A leucine on a loop just beyond a hydrophobic helix is the landmark of this site, ringed by side chains from the starting design. It belongs to the target, a metagenomic TrmB N-terminal domain-containing transcription regulator, and the binder is a three-helix miniprotein of 69 residues. Every structure and binding effect here is predicted by computation, with none measured in a laboratory.

Target sequence: MSELAFKALDILTDGEDELWVAHIIFDGQAKHTGDIQKIMKNDTGVSYDAVQRILKRLVSKNIVYRVIQGIYAPNLKMLLPKMIELLEAEGAPDLPRPDGQTDTAREEKTQSHKGG

Starting binder: MSDVREEFRELLRKIKRKLSKNPPDGEDLREILRLLEQIKEILEENGASPEAIEVVAFLIKQFRKAIEQ

Structure prediction before any mutation:
Amino acid sequence: MSELAFKALDILTDGEDELWVAHIIFDGQAKHTGDIQKIMKNDTGVSYDAVQRILKRLVSKNIVYRVIQGIYAPNLKMLLPKMIELLEAEGAPDLPRPDGQTDTAREEKTQSHKGG
Amino acid sequence: MSDVREEFRELLRKIKRKLSKNPPDGEDLREILRLLEQIKEILEENGASPEAIEVVAFLIKQFRKAIEQ
């Protein structure tokens, strides 16, 4: 899975555990509830019950959807617009532009004030 | 004057339009795949960041899987 796809999931999810569950599904490691629960317990120690709550949250956010009982799949309809936003932000500056332009305009975007 | 950035944005706009339609059909999915492949080619030929190219490649793989089901 690409780093930008992982970053897109990070933006869409809330917290590290939710991100990990989404990653398991999008990477294709597992799709059945029990298999997702086993991977999460083994890798992070997160309880089976917590994974079920995470899956419900991912479904309510339309990040994943239930294919059938106990099986989840990536929701490309939700993910694609978000990844397109990222492509516009990062891909357009990488492409050639008409002569006479500089890249000083992006300094405004990288300036941030945390805690604000 | 031909602007690669404008072509890139136009292709993205077309994809956004198809996704905003409530039921994208199999034909819509194949068209999105074609547009993504064109975007990937533009990014590769113009030296775009590896991250941008990998995002598009990931999306292409996901749409191919969805179409072939």

That leucine is Leu95, met by the binder's first and second helices. The first and third cover the target's helical Leu80, Met83, Ile84 and Leu87. All changes are in the binder, and each mutant is compared with the reference, the best design so far.

What happens with lysine in place of Leu12, tyrosine in place of Lys21 and isoleucine in place of Phe58?

Prediction: The modelled interface deteriorates. In the reference, Leu12 meets target Ile84 and Glu88, Lys21 grazes target Lys77, and Phe58 rests on target Ala5, Phe26 and Met83. The mutant cannot be placed reliably, and no single change can be blamed.

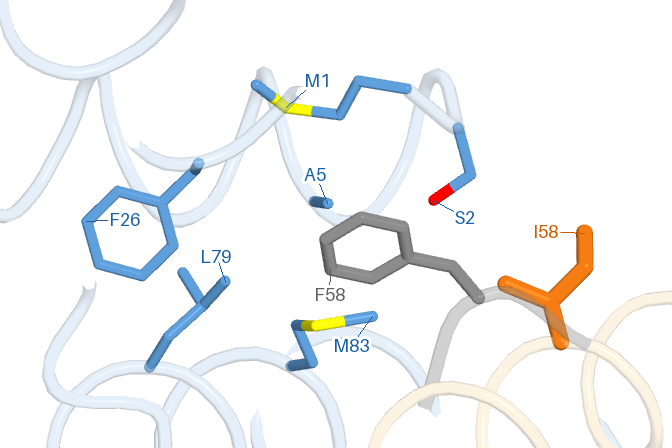
Isoleucine in place of Phe58 near target Ala5, Phe26 and Met83, with the old side chain gray, the new orange and the target blue. Throughout, dashed lines are the polar contacts of just the one model drawn; the text counts only contacts that most of the models share.

What about tyrosine in place of Arg5, in the first helix?

Prediction: This mutant is predicted to bind worse. Arginine hydrogen-bonds to the backbone of target Ala92 and lies along Leu95, Pro96 and Arg97. A stiff ring may be unable to follow that loop, though no dependable binding geometry emerges to show it.

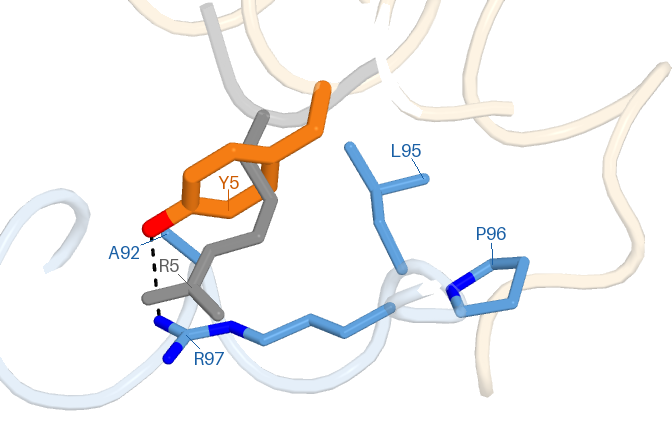
Tyrosine in place of Arg5, beside target Ala92, Leu95, Pro96 and Arg97.

How does the third helix take isoleucine in place of Glu51, tryptophan in place of Phe58 and valine in place of Phe63?

Prediction: Modelled binding is about the same, so the reference stays. Tryptophan adds target Met1 and Leu79, while position 51 loses target Leu4 and position 63 loses target Leu76. Gains and losses may cancel.

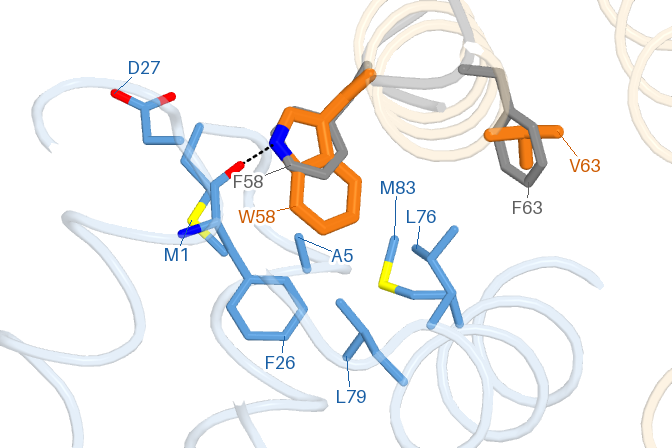
Tryptophan in place of Phe58 and valine in place of Phe63, near target Phe26, Leu76 and Leu79.

And glycine in place of Val55, in the same helix?

Prediction: The modelled interface improves greatly, and this mutant becomes the reference. Valine sits against target Leu4, Met83 and Leu87, whereas glycine hardly reaches the target. Elsewhere, binder Arg5 gains hydrogen bonds to the backbone of target Pro93 and Leu95. Glycine usually costs helix stability, but removing bulk here may let the whole binder settle more favorably.

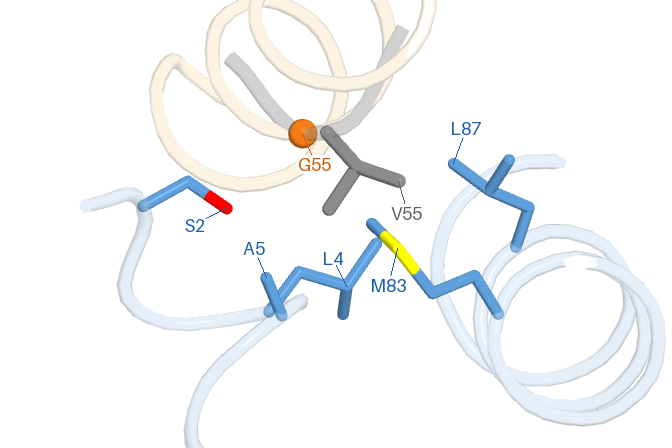
Glycine in place of Val55, facing target Leu4, Met83 and Leu87.

With Gly55 retained, what does phenylalanine in place of Leu59 do, one turn along?

Prediction: Binding is predicted to be worse. The ring keeps target Leu80 and Met83 and adds Leu79, but binder Arg5 loses its new hydrogen bonds. Extra bulk perhaps shifts the binder's seating.

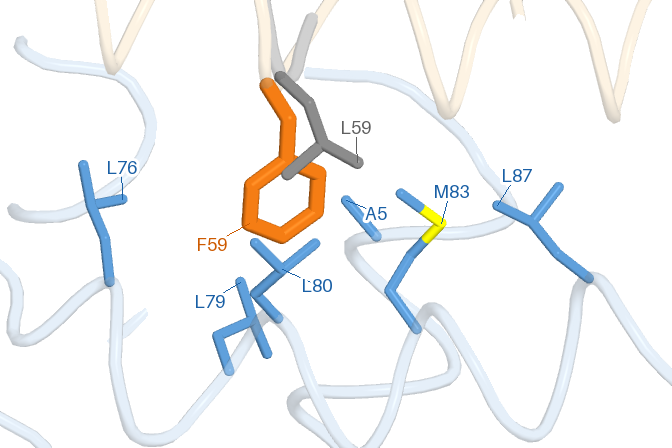
Phenylalanine in place of Leu59, near target Leu79, Leu80 and Met83.

What follows from proline in place of Val4, where the first helix begins?

Prediction: The modelled interface holds about level, and the change is set aside. Contact moves from target Leu95 to Pro96, and binder Arg5 loses its bonds to target Pro93 and Leu95. Proline is often tolerated at a helix's start, where no backbone NH is needed for helical bonding.

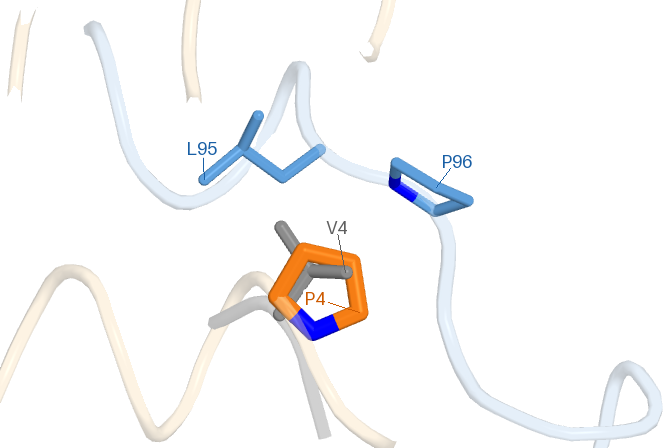
Proline in place of Val4, beside target Leu95 and Pro96.

What of tryptophan in place of both Leu43 and Asn46, with isoleucine in place of Ala66?

Prediction: The mutant is predicted to bind far worse. In the second helix, Trp43 extends from target Leu95 to Leu87 and Ala92, while Trp46 keeps Leu95 but loses Pro96. In the third, Ile66 firms up a marginal contact with target Leu76. Binder Arg5 loses its hold on Leu95, suggesting a crowded loop, though the changes cannot be separated.

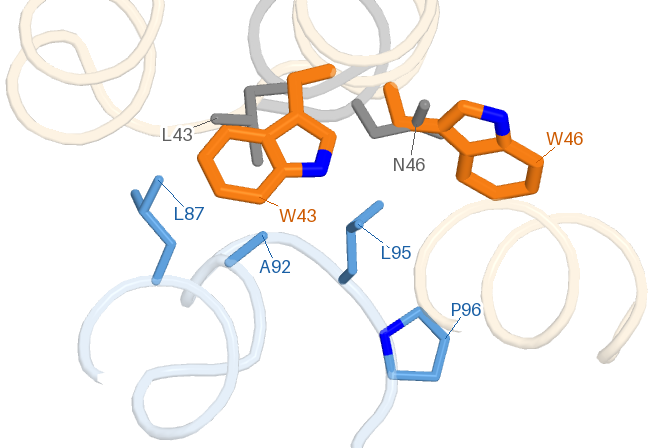
Tryptophan in place of Leu43 and Asn46, around target Leu87, Ala92, Leu95 and Pro96.

How does the first helix fare with tryptophan in place of Ile15?

Prediction: The modelled interface deteriorates sharply. Isoleucine fits against target Leu80 and Ile84. Tryptophan is plausibly too large for that space, but the mutant yields no trustworthy arrangement to inspect.

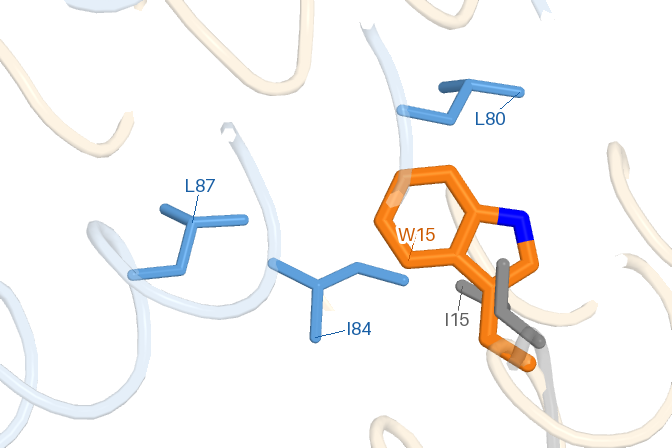
Tryptophan in place of Ile15, near target Leu80, Ile84 and Leu87.

What if proline in place of Val4 accompanies lysine in place of Glu51 and arginine in place of Glu54?

Prediction: This combination is predicted to bind better, and all three changes enter the reference. Glu51 has a salt bridge to target Lys7 but lies near the target's acidic Glu3 and Glu90. Lys51 gives up the bridge and lies against both acids and Leu4. Arg54 pairs with target Glu3, where glutamate only skims Ser2. Pro4 just brushes the target loop. Better charge matching is a reasonable inference, although neither charge reversal is tested alone.

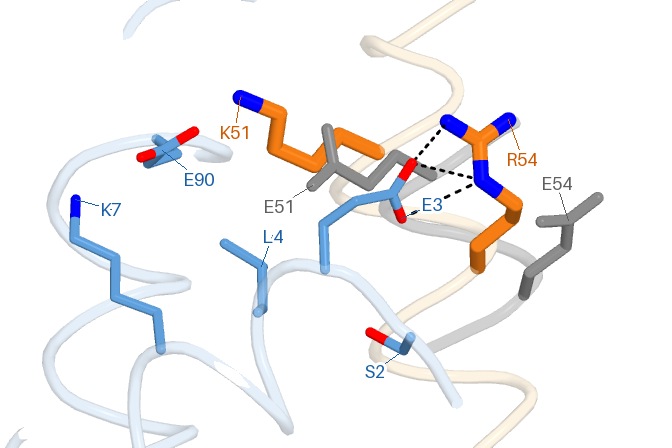
Lysine in place of Glu51 and arginine in place of Glu54, near target Glu3, Lys7 and Glu90.

What does lysine in place of Ile42 bring to the second helix?

Prediction: Predicted binding worsens. Isoleucine helps enclose target Leu95, which lysine scarcely contacts, and binder Leu19 loses target Lys77. A flexible, charged side chain probably makes a poor cover for leucine.

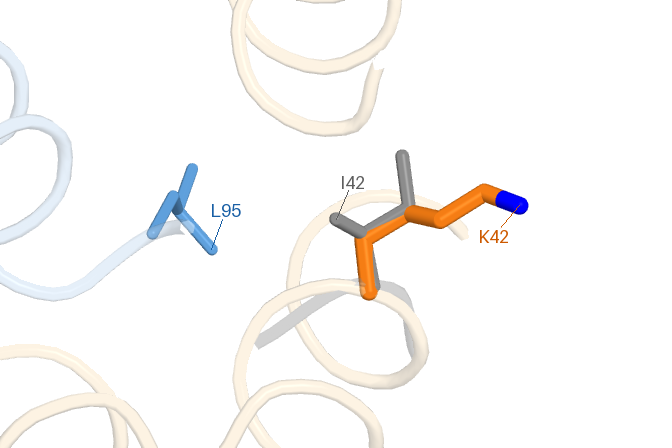
Lysine in place of Ile42, beside target Leu95.

How about valine in place of Phe8, in the first helix?

Prediction: The modelled interface deteriorates. The ring spans target Leu87, Gly91, Ala92 and Leu95, where helix meets loop. Valine makes no lasting contact, and binder Ile42 and Asn46 also lose Leu95. Hydrophobicity without reach seems insufficient.

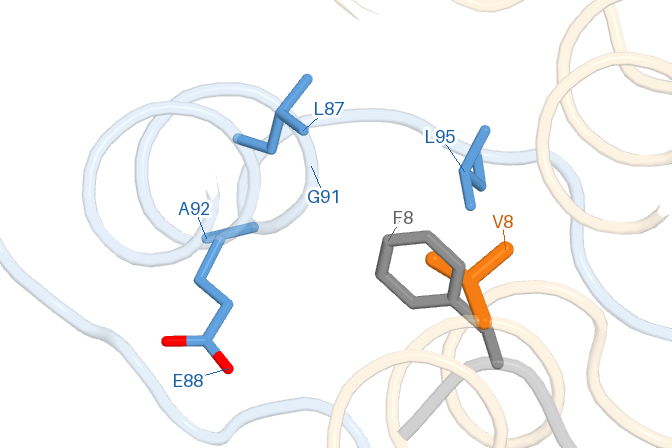
Valine in place of Phe8, facing target Leu87, Gly91, Ala92 and Leu95.

And alanine in place of Phe8?

Prediction: This mutant is predicted to bind far worse. Alanine keeps none of the ring's contacts, and binder Arg5 loses its hydrogen bond to target Ala92. A lone methyl presumably leaves even more of the hollow empty than valine does.

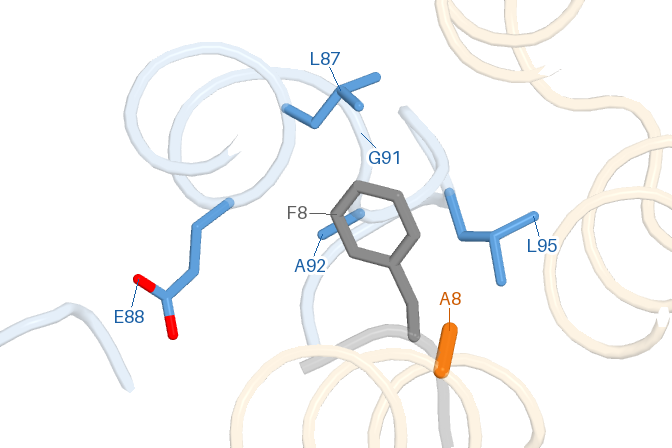
Alanine in place of Phe8, facing target Leu87, Gly91, Ala92 and Leu95.

What comes of valine in place of Phe8 together with tyrosine in place of Ala52 and histidine in place of Gln62?

Prediction: Far worse binding is predicted. Of the ring's partners, Val8 retains only target Leu95. Tyr52 reaches target Leu87, Glu90 and Asp94, where alanine makes only glancing contacts. His62 keeps target Leu76 but loses glutamine's hydrogen bond to the backbone of target Phe26. The decline exceeds that with valine alone, implicating one or both third-helix changes.

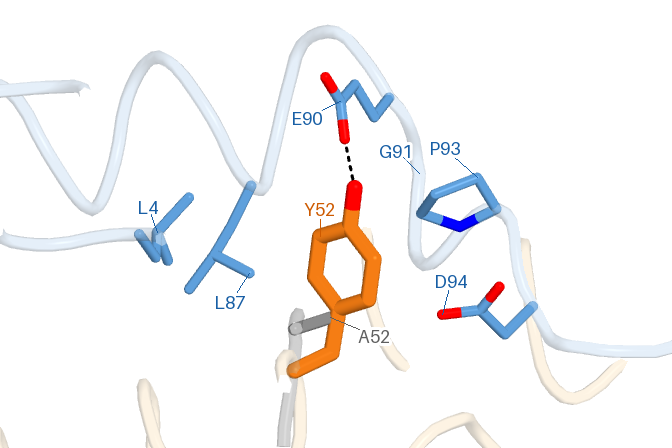
Tyrosine in place of Ala52, near target Leu87, Glu90 and Asp94.

What is the effect of serine in place of Asp3, just before the first helix?

Prediction: The modelled interface improves, making this the reference. Serine keeps target Pro98 and adds Arg97. Binder Pro4 settles against target Leu95, and binder Arg5 gains a backbone-to-backbone hydrogen bond with target Pro96. A small, neutral residue may let the two chains lie closer.

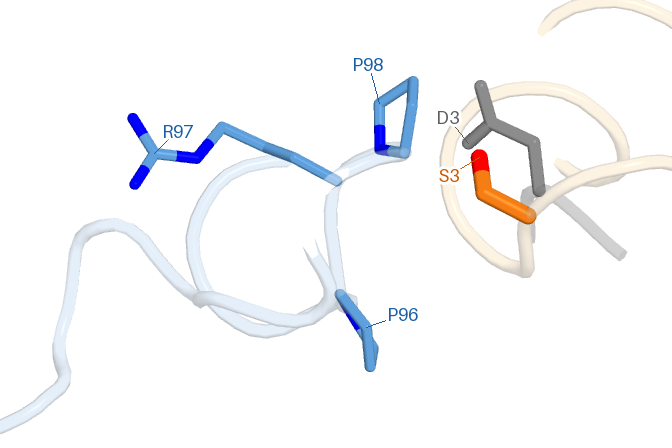
Serine in place of Asp3, beside target Pro96, Arg97 and Pro98.

With Ser3 present, what about valine in place of Pro4, restoring the original residue?

Prediction: The mutant is predicted to bind worse. Both residues touch target Leu95 and Pro96, but with valine, binder Arg5 loses its backbone bond to Pro96 and a salt bridge to target Asp103. Since proline makes little difference in the earlier background, its value seems to depend on the surrounding sequence, possibly Ser3.

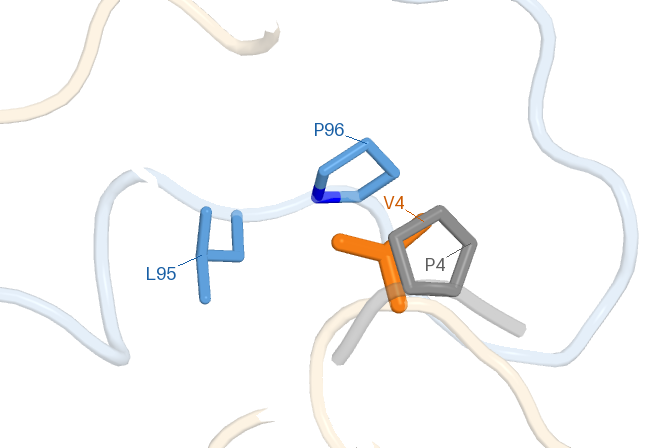
Valine in place of Pro4, beside target Leu95 and Pro96.

What does tryptophan in place of Phe58 do by itself?

Prediction: Predicted binding is essentially unchanged, and phenylalanine stays. Tryptophan keeps target Met1, Ser2 and Ala5 and adds Phe26 and Leu79, while binder Gln62 loses its hydrogen bond to Phe26. The wider contact may merely offset that loss.

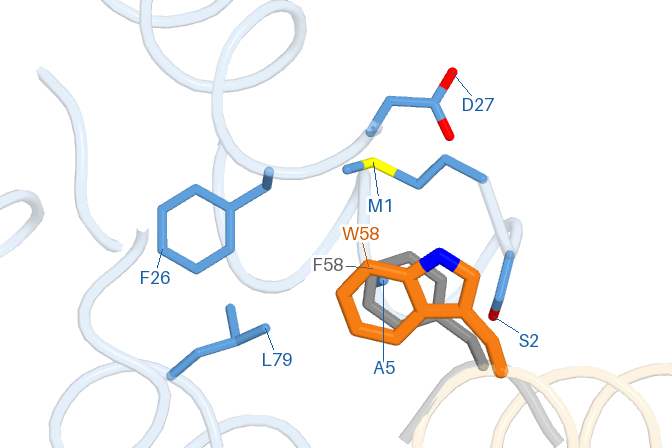
Tryptophan in place of Phe58, near target Met1, Ala5, Phe26 and Leu79.

The best design overall carries Ser3, Pro4, Lys51, Arg54 and Gly55. It is predicted to bind far better than the start, with a confidently modelled interface.

Final binder: MSSPREEFRELLRKIKRKLSKNPPDGEDLREILRLLEQIKEILEENGASPKAIRGVAFLIKQFRKAIEQ

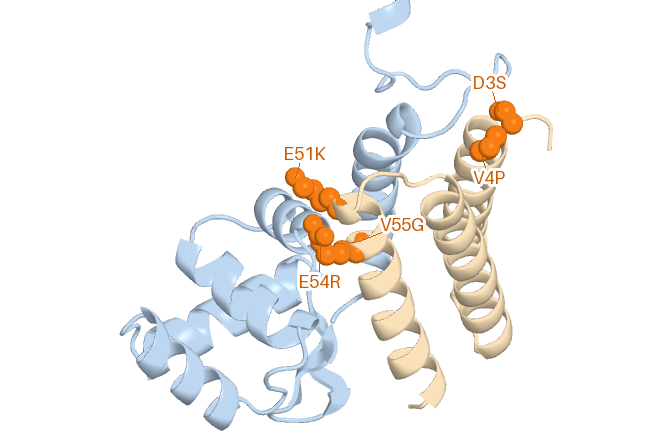
The final complex, with the target pale blue, the binder pale orange and side chains that differ from the start as orange spheres.

So what does this target want? At its loop, the predictions favor a binder with a large ring at position 8, hydrophobic Ile42 against target Leu95, and Arg5 bonding to the target backbone, preceded by serine and proline. Along the target helix they favor moderate aliphatic side chains at binder positions 15 and 59, with glycine at 55. Near target Glu3 and Glu90, positive charges at binder positions 51 and 54 appear suitable, though that evidence comes from a combined mutant. Position 58 accepts phenylalanine or tryptophan.

The predictions argue against shrinking binder Phe8, putting tyrosine at 5 or lysine at 42, and adding aromatic bulk at 15 or 59, or possibly at 43 and 46. They favor side chains that fit locally while preserving the hold on the target loop.